Nanobody mutants against a Staphylococcaceae minor capsid protein

A tyrosine on a loop of this Staphylococcaceae minor capsid protein meets several side chains of the starting nanobody at once. The rest of the site spans nearby loop residues and strands. All structures and binding outcomes here are computer predictions, not measurements.

The target, possibly one domain of the protein: MIEDNLRLILIDNIDADMTWSVNHSTLKDDSVTVYNSGGDKPSSYEGVFESPQYQVIVKSSNYDKATDIANKIYHLLHKFSNERITVDYDTVQVDYKIYLITALHTPLLLGVNNDDVMEYSLNFKAEILKLSERLK

The starting nanobody: QVQLQESGGGLVQAGGSLRLSCAASGRTDGILRMAWFRQTPGKEREFVAAIMWSDGIALYADSVKGRLTISRGNAKNTVSLQMNVLKPDDTAVYYCAALQITGSRSDEYWGQGTQVTVSS

Modelled complex:
Amino acid sequence: MIEDNLRLILIDNIDADMTWSVNHSTLKDDSVTVYNSGGDKPSSYEGVFESPQYQVIVKSSNYDKATDIANKIYHLLHKFSNERITVDYDTVQVDYKIYLITALHTPLLLGVNNDDVMEYSLNFKAEILKLSERLK
Amino acid sequence: QVQLQESGGGLVQAGGSLRLSCAASGRTDGILRMAWFRQTPGKEREFVAAIMWSDGIALYADSVKGRLTISRGNAKNTVSLQMNVLKPDDTAVYYCAALQITGSRSDEYWGQGTQVTVSS
């Protein structure tokens, strides 16, 4: 999954004691989750170019930590470019190139939930090219 | 705002060659890729080829692979489509497209098209 490679990019570049996951929420405090939030399929390009969107949710009961990590994620991913990734599927391995990631807005404070955990939403759009695929 | 102008279309015999060109003008910073599409009457627009601006990586539809070549042109903000071993089935209006990313905006621009006619 491409969102798992985004999770790995975040882990590699942000030094924080957080639980990092994809496509499902953790109930733990101090968590970051990357969601595939859909996006437009590029029907004009036979599915070769993809413009997926991702949501990143940051949760922490340490309010300064939540804010700091949300801003670090924003600055890392906004205008992130020229990254080759390999995604392992069950029967194939697919190479992609991320040409550009842009933030759709600055970090959005959602507020504090019933357990006194602060939440931020970040939303990104990626421009991605499928380069090749190989049978495993 | 980006303006795209195609050129190089025309009438050619089967087995012949044509070179299409597309020039981008206006506010062209932030163009990520340029592409060629084609359309025959009564059918949907069909992807032909694309080239990524930053690194020149090109992609082709399976139906044209090996016969058509997209490249960045000699002039700034220009792409070319070299079309070899043309067949009557290649007859179509060929459109140039550009994707521009500026800040958080994503805009796709299209040219007016150039007719390619391949006679048997």

Numbering runs sequentially along each chain, without an antibody scheme. Mutations are always in the nanobody, and each mutant is compared with the baseline, the best design so far.

What happens with p.Arg33Met and p.Asp55Arg? Arg33 in CDR1 rests on target Tyr45 and Phe49 and forms a salt bridge with Glu127. Asp55 in CDR2 pairs with target Lys97 and both hydrogen-bonds to and lies against Tyr99. The pair is expected to hurt badly, and no reliable pose emerges. Both salt bridges become impossible, and Arg55 would plausibly repel the lysine.

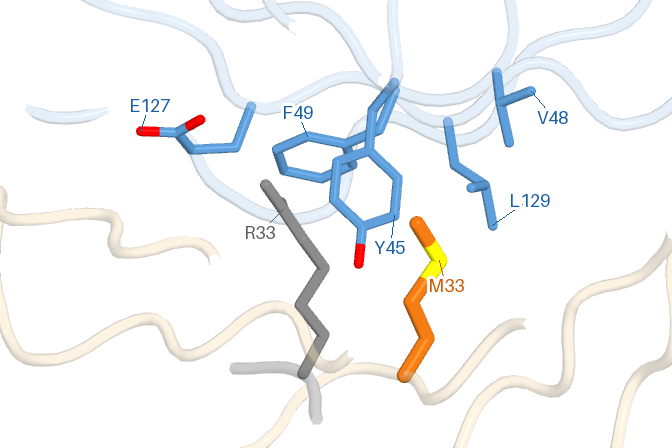
The p.Arg33Met site near target Tyr45, Phe49 and Glu127, with the old side chain gray, the new one orange and target residues blue. The close-ups each come from a single predicted structure, whose polar contacts are dashed; the description keeps to bonds found in a majority of the models.

How do p.Ile57Leu and p.Leu59Asn fare in CDR2? Ile57 grazes target Tyr99, Leu129 and Leu131, while Leu59 covers Val48, Phe49 and Leu129. Little change is expected, so the baseline stays. Asn59 keeps target Val48 and Phe49, and Leu57 settles on Leu129, perhaps making up for the contact its neighbor gives up.

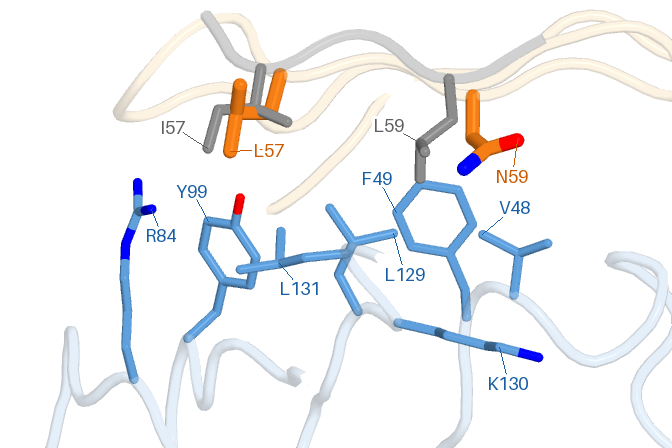
The p.Leu59Asn and p.Ile57Leu sites with target Val48, Phe49 and Leu129.

What about p.Asp55Ser with p.Glu108Arg? Asp55 holds target Lys97 and Tyr99, and Glu108 in CDR3 hydrogen-bonds to target Tyr45. This mutant is expected to hurt severely and cannot be placed with confidence. Serine is short and uncharged, a poor partner for lysine, though the charge reversal at 108 could also be responsible.

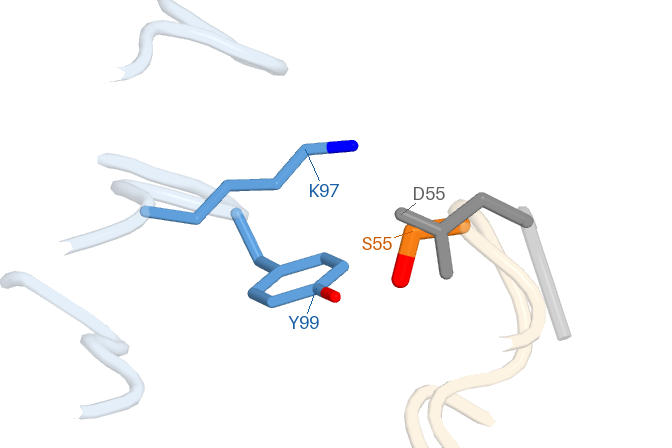
The p.Asp55Ser mutant overlaid on the baseline pose, with target Lys97 and Tyr99.

Where do p.Asp29Ser and p.Met52Phe lead? Asp29 in CDR1 has no lasting contact, while Met52 in CDR2 lies against target Phe49 and Tyr99. The combination is expected to hurt. Ser29 stays clear and Phe52 touches the same rings. The nanobody's Ser54 gains a hydrogen bond to target Asn82, but Arg33 loses its salt bridge. A rigid ring may fit here less easily than flexible methionine.

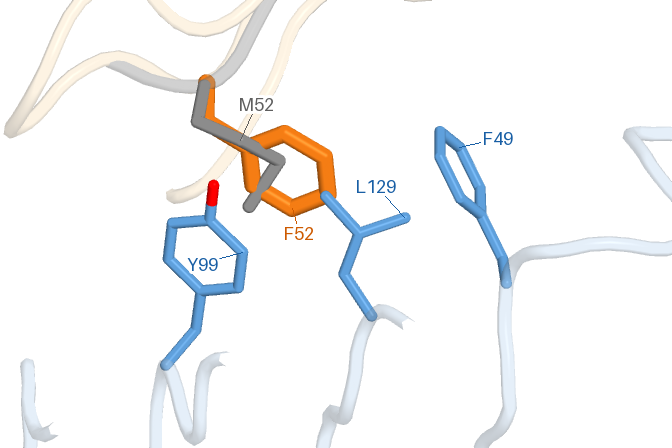
The p.Met52Phe site with target Phe49, Tyr99 and Leu129.

What follows from p.Asp55Asn and p.Ser104Phe? Asp55 pairs with target Lys97, and Ser104 in CDR3 brushes target Ala103 and Leu104. They are expected to hurt greatly, leaving the pose uncertain. Asparagine keeps aspartate's shape without its charge, which suggests the charge matters, but bulky Phe104 may also interfere.

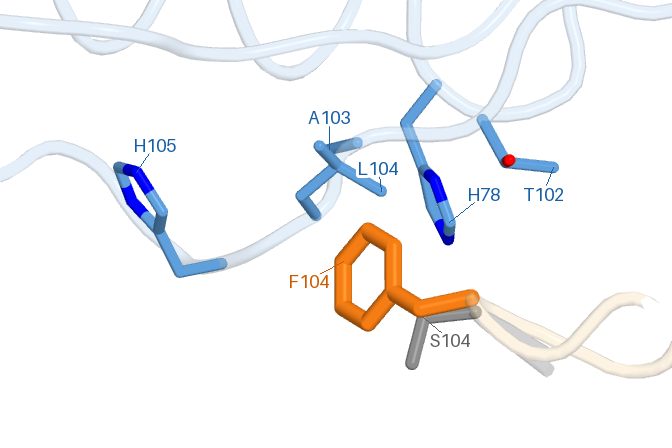
The p.Ser104Phe mutant overlaid on the baseline pose, near target Ala103 and Leu104.

And p.Ala35Pro with p.Ser104Asn? Ala35 in CDR1 sits against target Tyr45, while Ser104 makes only glancing contact. These are expected to hurt. Pro35 still meets the tyrosine and Asn104 hydrogen-bonds to the backbone of target Leu104, but framework Phe47 loses target Glu46. Proline, which lacks a backbone NH, may disturb the nanobody's strand.

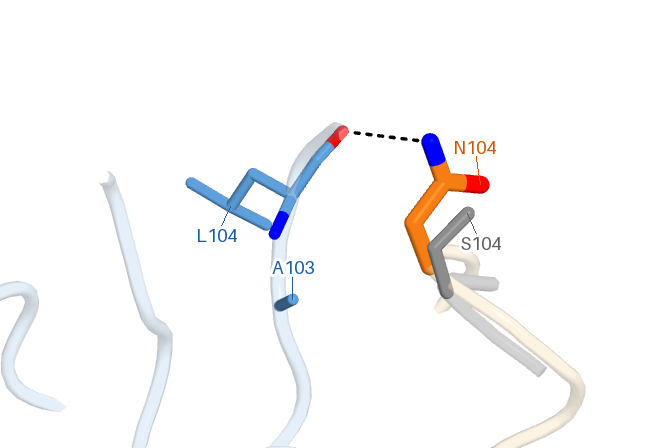
The p.Ser104Asn site with target Ala103 and Leu104.

What is the effect of p.Leu59Phe and p.Ala97Ile? Leu59 covers target Val48, Phe49 and Leu129, and Ala97 in CDR3 has no stable contact. The pair is expected to help greatly and becomes the baseline. Phe59 covers the same patch, and Ile97 just reaches target Tyr45. Hydrogen bonds appear from Arg33 to target Tyr45, from Asp62's backbone to target Glu46, and from Ser104 to target Ala103's backbone. Arg33's salt bridge and Glu108's hydrogen bond disappear. Larger nonpolar side chains probably seat the nanobody more snugly.

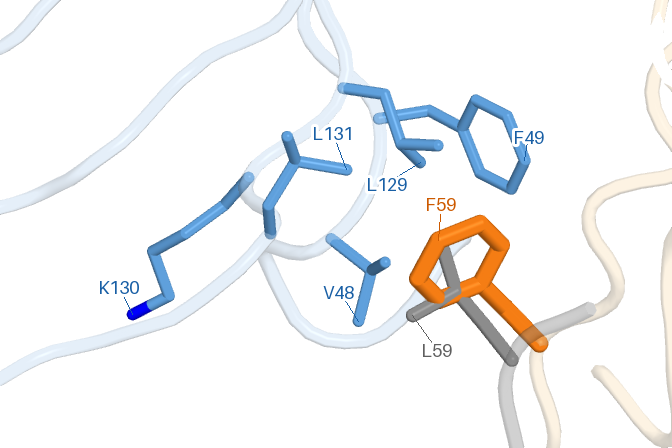
The p.Leu59Phe site with target Val48, Phe49 and Leu129.

How does this baseline respond to p.Asp55Asn and p.Ile57Leu? Asp55 still holds target Lys97 and Tyr99, while Ile57 skims Arg84, Tyr99 and Leu129. The mutations are expected to hurt heavily, and no dependable pose results. Leu57 was tolerated in an earlier pairing, so the missing negative charge is the likelier cause.

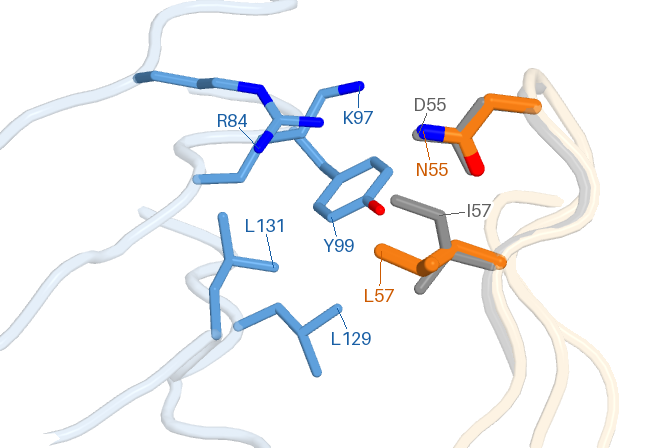
The p.Asp55Asn and p.Ile57Leu mutant overlaid on the baseline pose, with target Lys97, Tyr99 and Leu129.

What do p.Phe59Gly and p.Gly103Leu do? Phe59 lies on the target's nonpolar patch, and Gly103 in CDR3 grazes target His78 and Thr102. No real difference is expected, and the baseline stands. Gly59 hardly reaches the patch, and Leu103 makes no steady contact. Arg33 regains its salt bridge, Phe47 meets target Phe49, and Ile57 meets target Leu131, which may compensate for the missing ring.

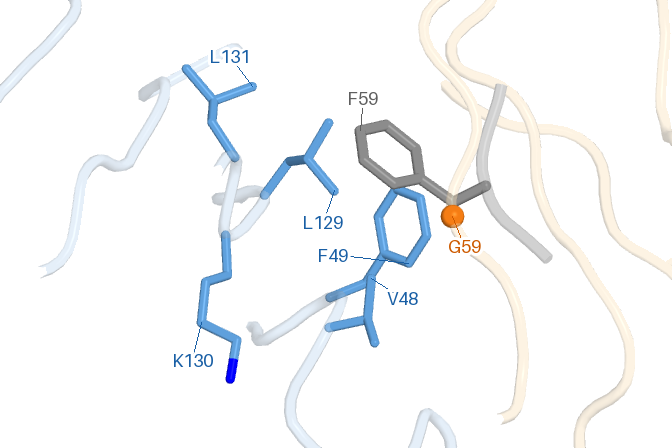
The p.Phe59Gly site with target Val48, Phe49 and Leu129.

What comes of p.Gly103Lys and p.Glu108Thr? Gly103 lightly touches target His78 and Thr102, and Glu108 now only brushes target Tyr45. The mutant is expected to hurt sharply, with no trustworthy pose. Such faint contacts do not explain the result, though a change in CDR3's shape or charge might.

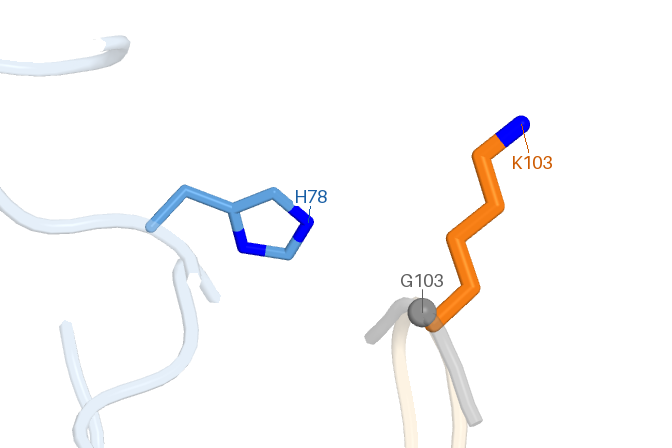
The p.Gly103Lys site with target His78.

How about p.Ile57Met and p.Phe59Leu? Ile57 skims target Arg84, Tyr99 and Leu129, beside Phe59 on Val48, Phe49 and Leu129. This pair is expected to hurt. Met57 makes only light contact and Leu59 keeps the ring's partners, but the hydrogen bonds gained by Arg33, Asp62 and Ser104 vanish, suggesting a shift in seating.

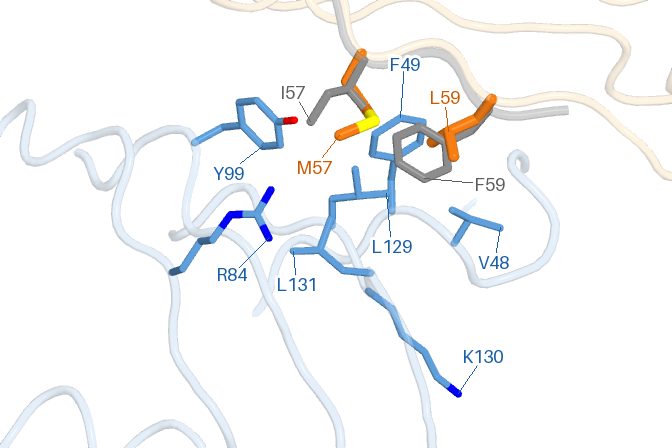
The p.Phe59Leu and p.Ile57Met sites with target Phe49, Tyr99 and Leu129.

What if p.Phe59Leu comes with p.Ser104Ala? Phe59 covers its patch, while Ser104 bonds to target Ala103's backbone and rests on target Leu104. These are expected to hurt too. Both new residues keep the packing, but Ala104 has no hydroxyl, and the Arg33 and Asp62 bonds go again. The shared mutation suggests that phenylalanine suits this baseline better than leucine.

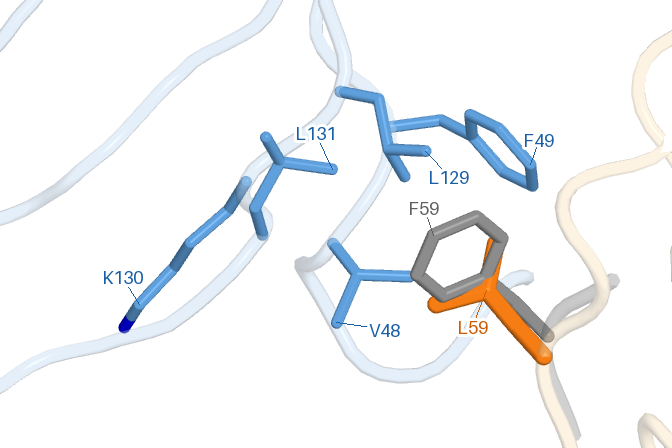
The p.Phe59Leu site with target Val48, Phe49 and Leu129.

What results from p.Arg33Lys and p.Leu99Thr? Arg33 hydrogen-bonds to target Tyr45 and lies against it and Phe49, while the nanobody's Leu99 in CDR3 grazes target Glu127. The two are expected to help, and both carry forward. Lys33 keeps the packing without the hydrogen bond, and Thr99 brushes target Tyr45. The contacts offer no clear reason, though slimmer side chains may ease crowding.

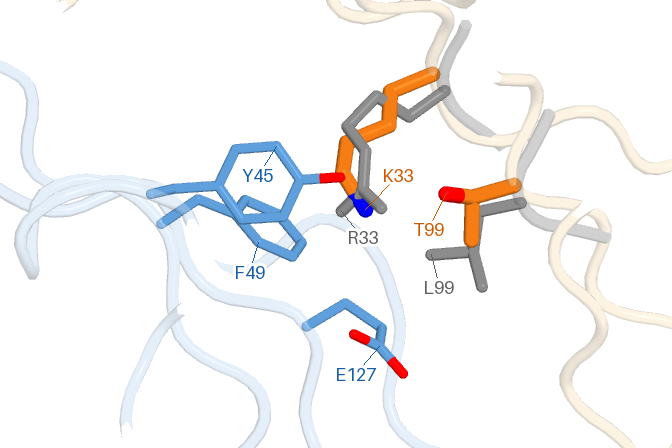
The p.Arg33Lys and p.Leu99Thr sites with target Tyr45, Phe49 and Glu127.

How do p.Phe59Ile and p.Gly103Pro compare? Phe59 now touches target Tyr45 as well as Val48, Phe49 and Leu129, and Gly103 skims target Thr102. They are expected to hurt a great deal. Ile59 loses both aromatic partners, Pro103 has no steady contact, and Ser104's hydrogen bond goes, although Leu32 and Ala50 gain packing. Proline may distort CDR3, adding to any cost at 59.

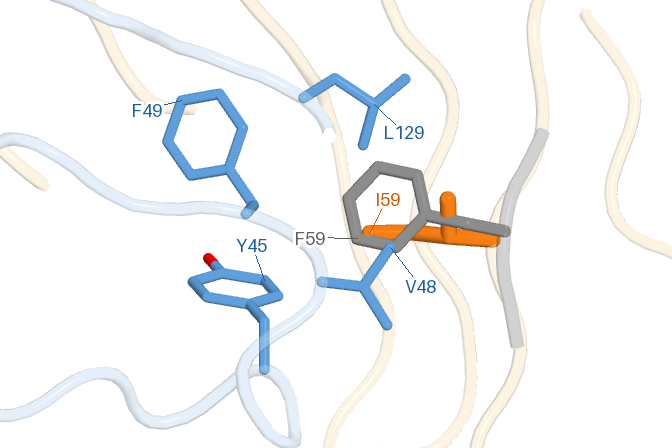
The p.Phe59Ile site with target Tyr45, Val48, Phe49 and Leu129.

What happens with p.Phe59Arg and p.Ile101Tyr? Phe59 spans that same patch, and Ile101 in CDR3 rests on target Leu100 and Glu127. The mutant is expected to hurt considerably. Arg59 bonds to the backbone of target Lys130 and Leu131 but leaves Tyr45 and Leu129. Tyr101 keeps target Leu100 and trades Glu127 for Lys79 and Thr102, and Ser104 loses its hydrogen bond. A charge on nonpolar surface or a displaced CDR3 could be responsible.

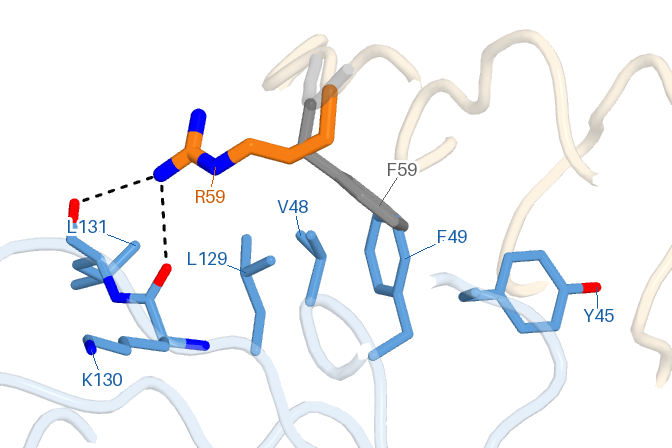
The p.Phe59Arg site with target Phe49, Leu129, Lys130 and Leu131.

The best design carries p.Arg33Lys, p.Leu59Phe, p.Ala97Ile and p.Leu99Thr. Its interface is confidently modelled, and it is predicted to bind far better than the start.

Its sequence: QVQLQESGGGLVQAGGSLRLSCAASGRTDGILKMAWFRQTPGKEREFVAAIMWSDGIAFYADSVKGRLTISRGNAKNTVSLQMNVLKPDDTAVYYCIATQITGSRSDEYWGQGTQVTVSS

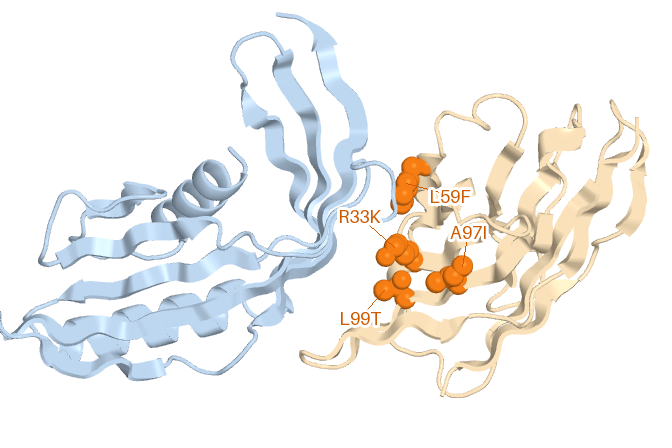
The final complex, with the target pale blue, the nanobody pale orange and side chains that differ from the start as orange spheres.

The predictions favor a binder that surrounds target Tyr45 and Phe49, using Lys33, framework Phe37 and Phe47, flexible Met52 and aromatic Phe59. Position 59 also covers target Val48 and Leu129, though smaller residues there were tolerated in some pairings. Aspartate at 55, facing target Lys97 and Tyr99, is the most consistent preference, since every mutant without it loses a reliable pose. In CDR3, the favored design has Ile97 and Thr99, with Ile101 on target Leu100 and Glu127 and the small hydroxyl of Ser104 at target Ala103's backbone.

The predictions argue against removing the negative charge at 55. Less firmly, because the mutations came in pairs, they disfavor proline at 35 or 103, lysine at 103, rings at 52, 101 or 104, isoleucine or arginine at 59, and replacing Glu108.